Student: The target is an endonuclease domain-containing protein from Sphingomonas: MRRAMTEPENRLWLALRGRRLNGVKFARQVVVGPYIVDFCARTPRLAIEVDGDTHTDQSRDDRRTSALARMGYRVIRFANSDIMTNIDGVLHDIGVALAATPHPTLSPPGRGLSDDRP

The starting nanobody, numbered sequentially like the target, is: QVQLQESGGGLVQAGGSLRLSCAGSGRTLSGLSVAWFRQAPGKEREFVSSIRSGDGKTVYRDSVKGRFTIARDNAANAVYLQMNSLKPEDTAVYYCAAFDSDDLEFYWGQGTQVTVSS

The two are predicted to dock like this:
């Protein structure tokens, strides 16, 4: 049964849909292994999670992040309040994640301004 | 559209300091989030620091925390990166990028070379 989006999720989705951010295709409520991820790009493999609660089991969050990482996904998380009060900043942070390597020891393909020769 | 020009790079000995400037033209930077990236030869581009529009939240890559400071100067229409306690591994071309949430695009400068000798 499909869950209706919250207001923060809807605001973020409206900005991400249609390849609007960096030409990247996002989908919502994507199944990755045993998890349903709030927003997901499969290329590059980026999972975005929208967290509204202040009661967070840190060890379960770490397990979920590690499991998604073993499947090749980076995970970034945003609070509902951050989305509702500063969507521009949230989109900037997602754009930064798409534009650069979040883990310096990994060697993802470099595209964009790294091809800056004439 | 915003155009960006980095300046302030150069050759400096380890332990020294430099201040990079990201000057905006064509549009003010005051409403835009700005990030610094760097790229050394043969390496992928990596995130260094950012300052959000709206709340002014700053973020730093772990390896530069406590040494680098990002700051906005709206009167000069610029964002600065103060780099202290420089190390040879900080050697790279440094790029600034401004994020425009109206079109969801990053606008990049041309880059400025920072070389830290031992």
């Amino acid at each position: 049964m499909r869950r209706a989006m919250t207001e923060p999720e809807n605001r973020l989705w409206l900005a991400l849909r249609g390849r609007r951010l960096n030409g990247v295709k996002f989908a919502r409520q994507v199944v990755v292994g045993p998890y349903i991820v709030d927003f997901c790009a499969r290329t590059p493999r980026l999972a975005i999670e929208v967290d509204g609660d202040t009661h967070t089991d840190q060890s379960r969050d770490d397990r979920r992040t590690s499991a998604l990482a073993r499947m090749g996904y980076r995970v970034i998380r945003f609070a509902n309040s951050d989305i509702m009060t500063n969507i521009d900043g949230v989109l900037h942070d997602i754009g930064v994640a798409l534009a650069a390597t979040p883990h310096p020891t990994l060697s993802p393909p470099g595209r964009g301004l790294s091809d800056d020769r004439p | 559209q915003v155009q960006l020009q980095e300046s302030g790079g150069g050759l400096v000995q380890a332990g020294g300091s430099l201040r990079l400037s990201c000057a905006g033209s064509g549009r003010t930077l005051s409403g835009l989030s700005v990030a610094w990236f760097r790229q050394a030869p043969g390496k992928e581009r990596e995130f260094v620091s950012s300052i959000r529009s709206g709340d002014g939240k700053t973020v730093y890559r772990d390896s530069v925390k406590g040494r680098f400071t990002i700051a906005r100067d709206n009167a000069a229409n610029a964002v600065y990166l103060q780099m202290n306690s420089l190390k040879p591994e900080d050697t790279a071309v440094y790029y600034c990028a401004a994020f425009d949430s109206d079109d969801l695009e990053f606008y990049w400068g041309q880059g400025t070379q920072v070389t830290v000798s031992s």

Tutor: All the structures and binding effects we discuss come from computation rather than measurement.

Student: The first candidate carries A35->T, F99->S, S101->Y and L104->Q. Binder A35 grazes target H92 and V96. In CDR3, F99 rests on target L21, L91 and H92, S101 hydrogen-bonds to D88, and L104 lies against R20 and L21. What happens to affinity?

Tutor: Predicted affinity falls sharply, and no reliable pose emerges. Taking two hydrophobic side chains off the target's leucines may be responsible, though four simultaneous mutations obscure the cause.

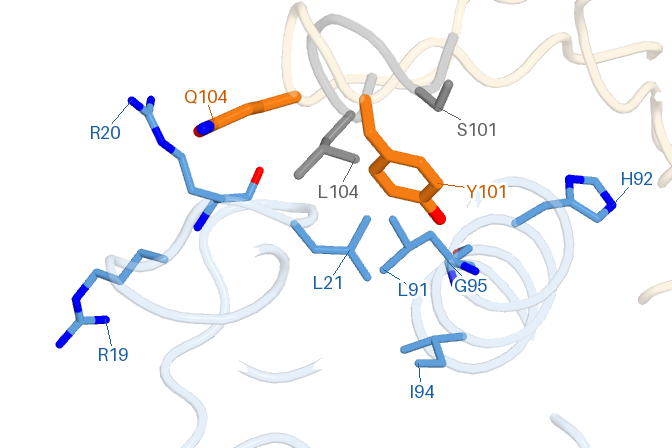
S101->Y and L104->Q on the parent pose near target R20, L21 and L91, with old side chains gray, new ones orange and target residues blue. Throughout, dashed lines are the polar contacts of just the one model drawn; the description keeps to bonds found in a majority of the models.

Student: Next come S33->A, S50->R, F99->L and F106->G. Binder S33 touches target H92, S50 brushes it, and F106 covers H92, G95 and V96 beside F99's patch. Is this a weaker or stronger partner?

Tutor: Much weaker, the prediction says, with no dependable placement. Losing both phenylalanine rings probably strips cover from the target helix, and arginine may crowd H92.

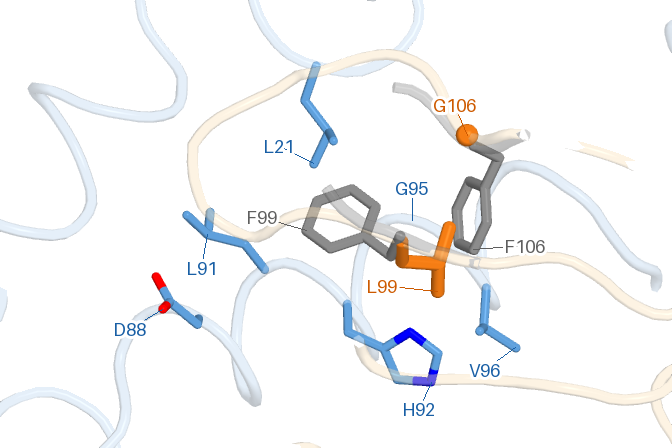
F99->L and F106->G on the parent pose, near target L91, H92 and V96.

Student: With just F99->P and F106->L, replacing the two rings that meet target H92, does the binder become less sticky?

Tutor: Yes, far less in the model, and its position is uncertain. Proline has little reach and constrains the backbone, so it may be a poor substitute at the base of CDR3.

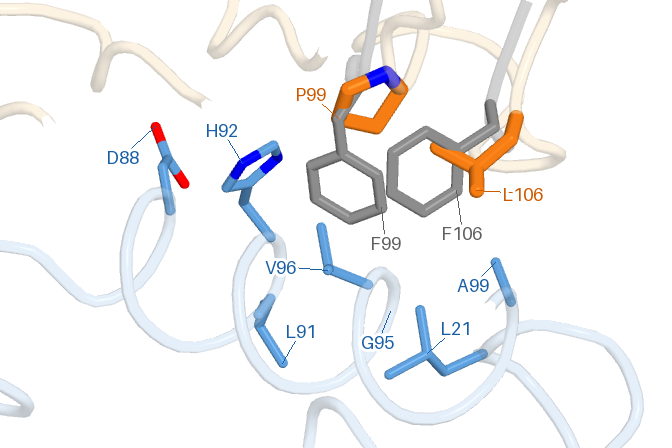
F99->P and F106->L on the parent pose, near target L21, H92 and G95.

Student: Consider R52->Y, S53->Q and G54->S in CDR2, plus E105->Q. Binder R52 forms salt bridges with target D82 and D93 and touches G89, while S53's backbone hydrogen-bonds to N86. G54 and E105 have no steady partners. Better or worse binding?

Tutor: Better, by prediction, so this becomes the parent sequence. The pose shifts, and Y52 lies against target H92 and D93, hydrogen-bonding to D93. Binder Q53 skims target D88, S54 bonds to N86, and Q105 to R20's backbone. Binder S50 also gains a bond to target H92, L104 reaches A15, and D55 is no longer near the like-charged D82. Together, these apparently outweigh the lost salt bridges.

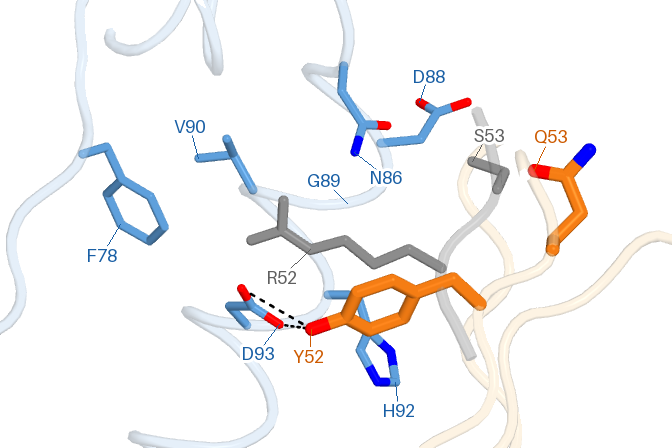
R52->Y and S53->Q beside target N86, D88, H92 and D93.

Student: What would you expect from V34->I and S101->N? Binder V34 hardly touches target H92, and S101 now just rests against D88.

Tutor: Probably no real change in binding, so the parent sequence stays. Both replacements keep those contacts, though the pose moves and binder F106 loses a contact with target N22. Similar chemistry seems to be tolerated here.

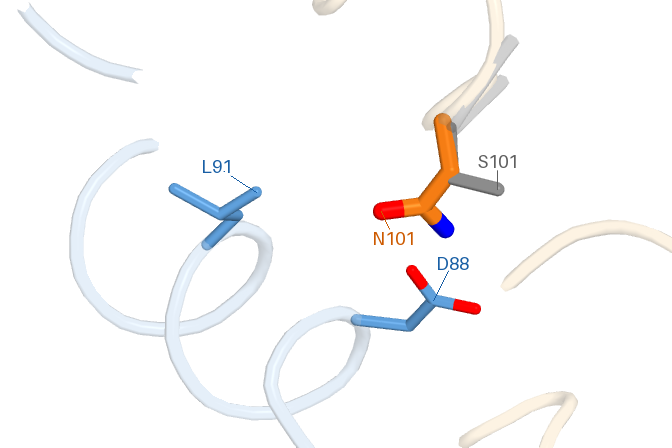
S101->N near target D88 and L91, with the old binder laid onto the new pose.

Student: Tell me what S50->R and S54->D do to affinity. These binder serines hydrogen-bond to target H92 and N86, respectively.

Tutor: They lower it greatly in the prediction, leaving no credible pose. Arginine may be too long for the space by target H92, and aspartate could be repelled by nearby D88.

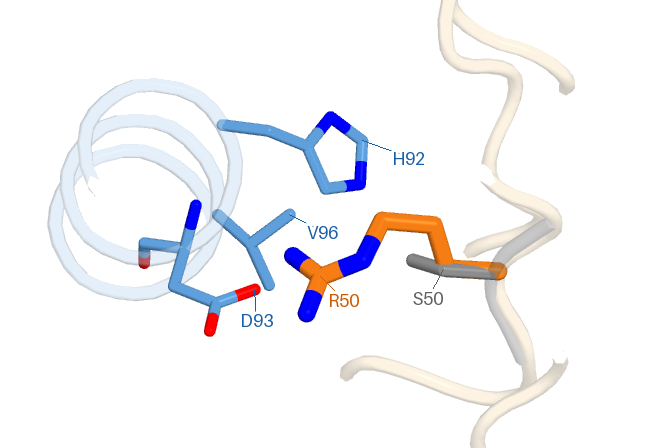
S50->R on the parent pose, facing target H92, D93 and V96.

Student: Now S33->I and L104->M. Binder S33 sits against target H92. L104 contacts A15, R20 and L21, and shares a backbone hydrogen bond with N22. Weaker or stronger?

Tutor: Far weaker, it appears, since the model finds no convincing complex. Branched isoleucine might crowd target H92, or methionine might fit less snugly than leucine. We cannot separate the two.

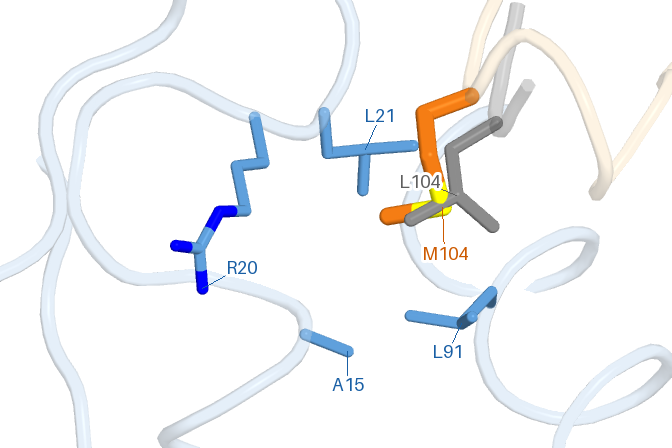
L104->M beside target A15, R20, L21 and L91.

Student: Y52->I replaces the ring on target H92 and D93, and L104->Y replaces the leucine on A15, R20 and L21. Does the binder lose stickiness?

Tutor: Yes, a great deal, as computed. In a shifted pose, I52 keeps target H92 but loses D93. Y104 keeps leucine's contacts and adds target L91. The missing hydrogen bond is a plausible cause, and the extra contact does not rescue the candidate.

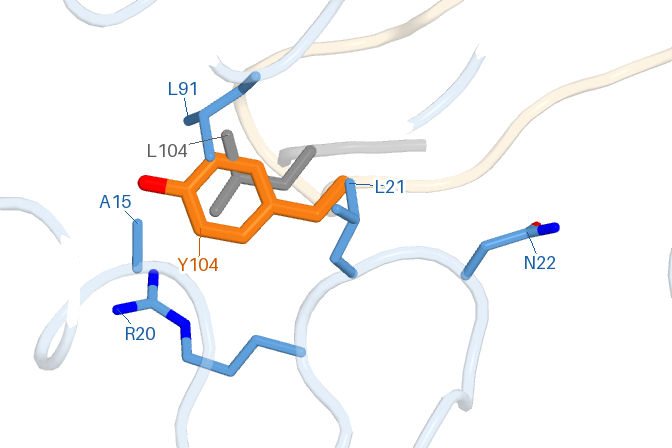
L104->Y among target A15, R20, L21, N22 and L91.

Student: I'm deciding whether to order Y52->F with S101->A. Each removes a hydroxyl, one bonded to target D93, the other on a residue touching D88. Better or worse than the parent sequence?

Tutor: Much worse in the prediction, with no trustworthy pose. Both positions face target aspartates, which presumably favor hydrogen-bond donors. That fits asparagine being tolerated at binder position 101.

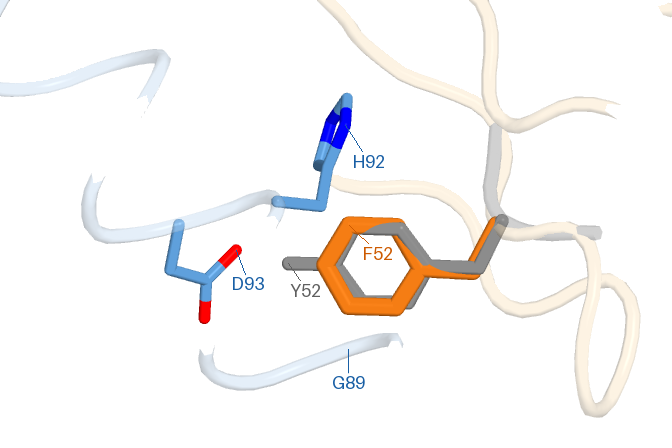
Y52->F on the parent pose, near target G89, H92 and D93.

Student: What should Q53->K and Q105->L do to binding strength? Binder Q53 only grazes target D88, while Q105 hydrogen-bonds to R20's backbone.

Tutor: Probably strengthen it, and both enter the parent sequence. K53 settles against target D88 and forms a salt bridge. L105 gives up the R20 bond and just brushes target N22, while binder S54 loses its bond to N86. The new charge pair is the likeliest benefit, although it is not tested alone.

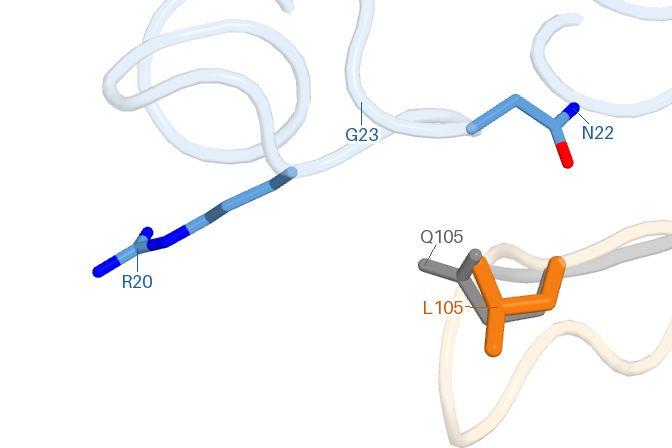
Q105->L near target R20, N22 and G23.

Student: Take V34->P, K53->G, S54->P and F106->M. Binder V34 skims target H92, K53 pairs with D88, and S54 has no steady contact. F106 touches target N22, G95 and V96, its backbone bonding to N22. What happens to affinity?

Tutor: The model has it dropping steeply, without a settled pose. Glycine cannot make the salt bridge, and two prolines may distort the binder's backbone. Methionine's own effect is hidden.

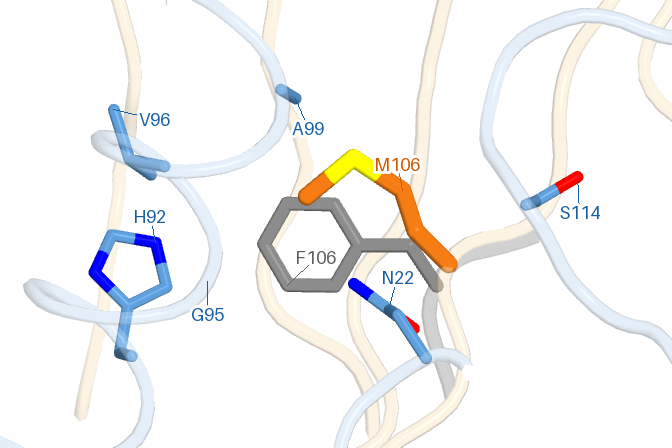
F106->M near target N22, G95 and V96.

Student: Is F99->M with L104->N a weaker or stronger partner? Binder F99 covers target L21, L91 and H92, and L104 covers A15, R20 and L21.

Tutor: Weaker, according to the prediction. The pose shifts, with M99 keeping all three partners. N104 retains target L21 and the N22 backbone bond but loses A15 and R20. Binder S101 leaves target D88, while S54 regains N86 and L105 leans on N22. A polar residue probably suits leucine's greasy patch poorly.

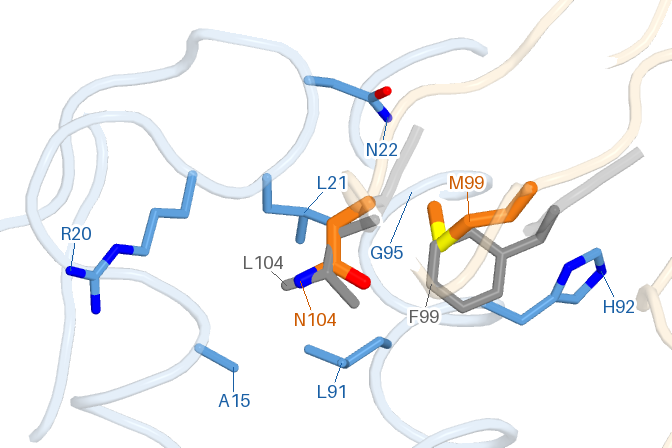
F99->M and L104->N near target A15, R20, L21 and L91.

Student: How about A35->P with F106->M? Binder A35, in CDR1, lightly touches target H92 and V96, and F106 contacts N22, G95 and V96. Is the binder less sticky?

Tutor: No, it is predicted to be stickier, and this becomes the parent sequence. In an adjusted pose, P35 sits on target V96, while M106 keeps G95 and the backbone bond to N22. Binder S101 gains a hydrogen bond to target D88, and S50 loses its packing on H92 but still bonds to it. Proline may take over V96 from phenylalanine. Evidently, methionine at 106 can work in some settings.

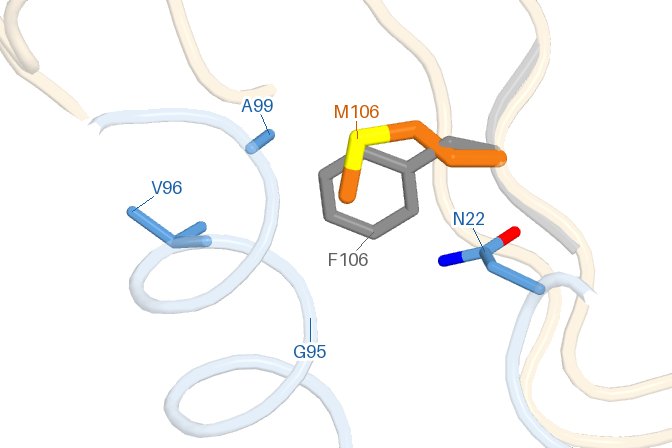
F106->M near target N22, G95 and V96, with the old binder laid onto the new pose.

Student: Would S33->Q with P35->Y bind better or worse? The existing residues rest on target H92 and V96, respectively.

Tutor: Far worse, by computation, and no clear pose is found. Both replacements are larger, so they may hold the target helix away from the binder.

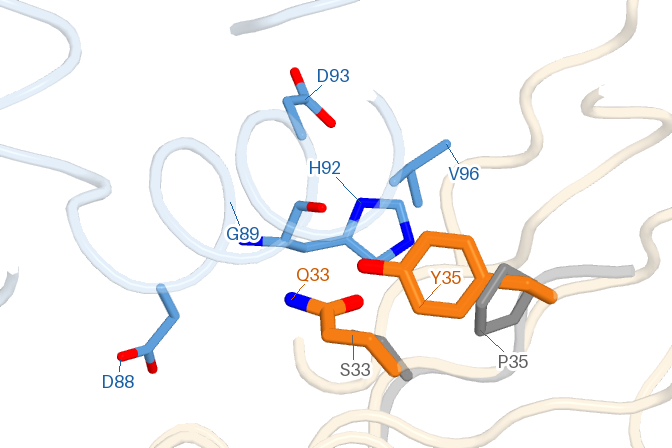
S33->Q and P35->Y on the parent pose, facing target H92 and V96.

Student: What do you expect from Y52->W, T58->P, F99->Q and L104->P? Binder Y52 contacts target G89, H92 and D93, and T58 grazes D116. F99 and L104 flank target L21.

Tutor: Probably much weaker binding, with no reliable placement. Tryptophan lacks the hydroxyl that bonds to target D93, glutamine is polar, and proline restricts the backbone. Any of these could contribute.

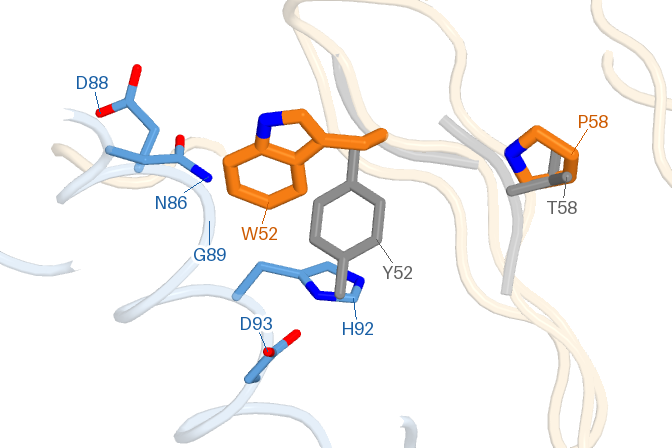
Y52->W and T58->P on the parent pose, near target G89, H92 and D93.

Student: Tell me what P35->S, Y52->L, S101->H and L104->V do to affinity. The existing residues contact target V96, D93, D88 and L21, respectively, with Y52 and S101 making hydrogen bonds.

Tutor: They cut predicted affinity heavily, and the pose is unresolved. Leucine cannot bond to target D93, and serine and valine probably offer less hydrophobic contact than the residues they replace.

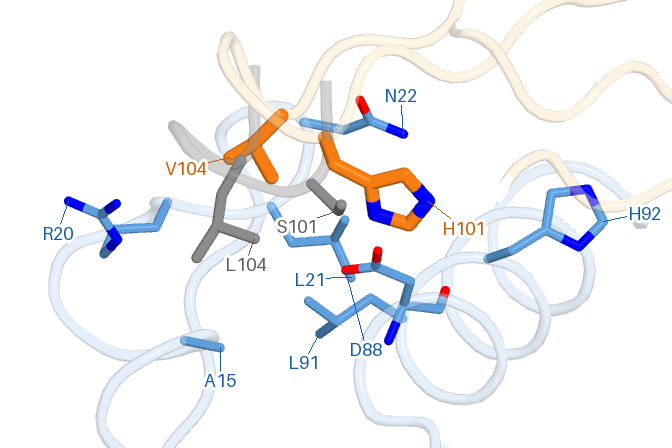
S101->H and L104->V near target L21, D88 and L91.

Student: Which design comes out best overall?

Tutor: The one carrying A35->P, R52->Y, S53->K, G54->S, E105->L and F106->M relative to the start. It is predicted to bind far better, with a confidently modelled interface: QVQLQESGGGLVQAGGSLRLSCAGSGRTLSGLSVPWFRQAPGKEREFVSSIYKSDGKTVYRDSVKGRFTIARDNAANAVYLQMNSLKPEDTAVYYCAAFDSDDLLMYWGQGTQVTVSS

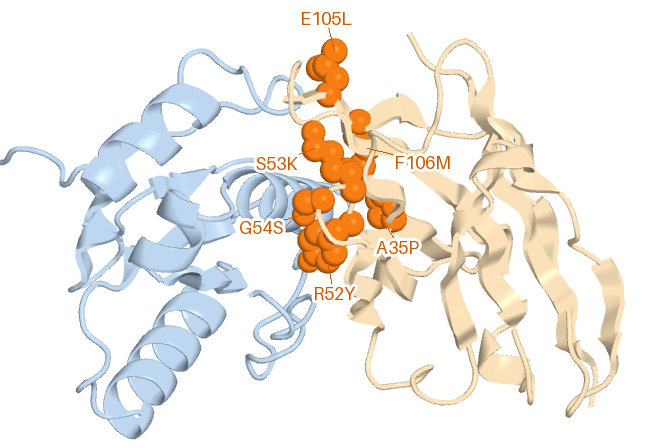
The final complex, with the target pale blue, the binder pale orange and side chains that differ from the start as orange spheres.

Student: So what does this target want from a binder?

Tutor: The predictions favor hydrophobic cover for its helix from D88 to A99 and the neighboring patch around L21. Binder F99 lies on target L21, L91 and H92, L104 on A15, R20 and L21, P35 on V96, and M106 on G95. The untested framework residues F37, F47 and W108 extend that cover over target V96 and A99.

They also favor hydrogen-bond donors and positive charge at the target's aspartates: tyrosine at binder position 52 for D93, lysine at 53 for D88, and a small polar residue at 101. Small serines at binder positions 33 and 50 suit target H92, while the backbone at 104 and 106 bonds to target N22.

The predictions discourage bulky residues at binder positions 33, 35 and 50, and replacing Y52, F99 or L104. Every candidate changes several positions, however, so these individual preferences remain inferences.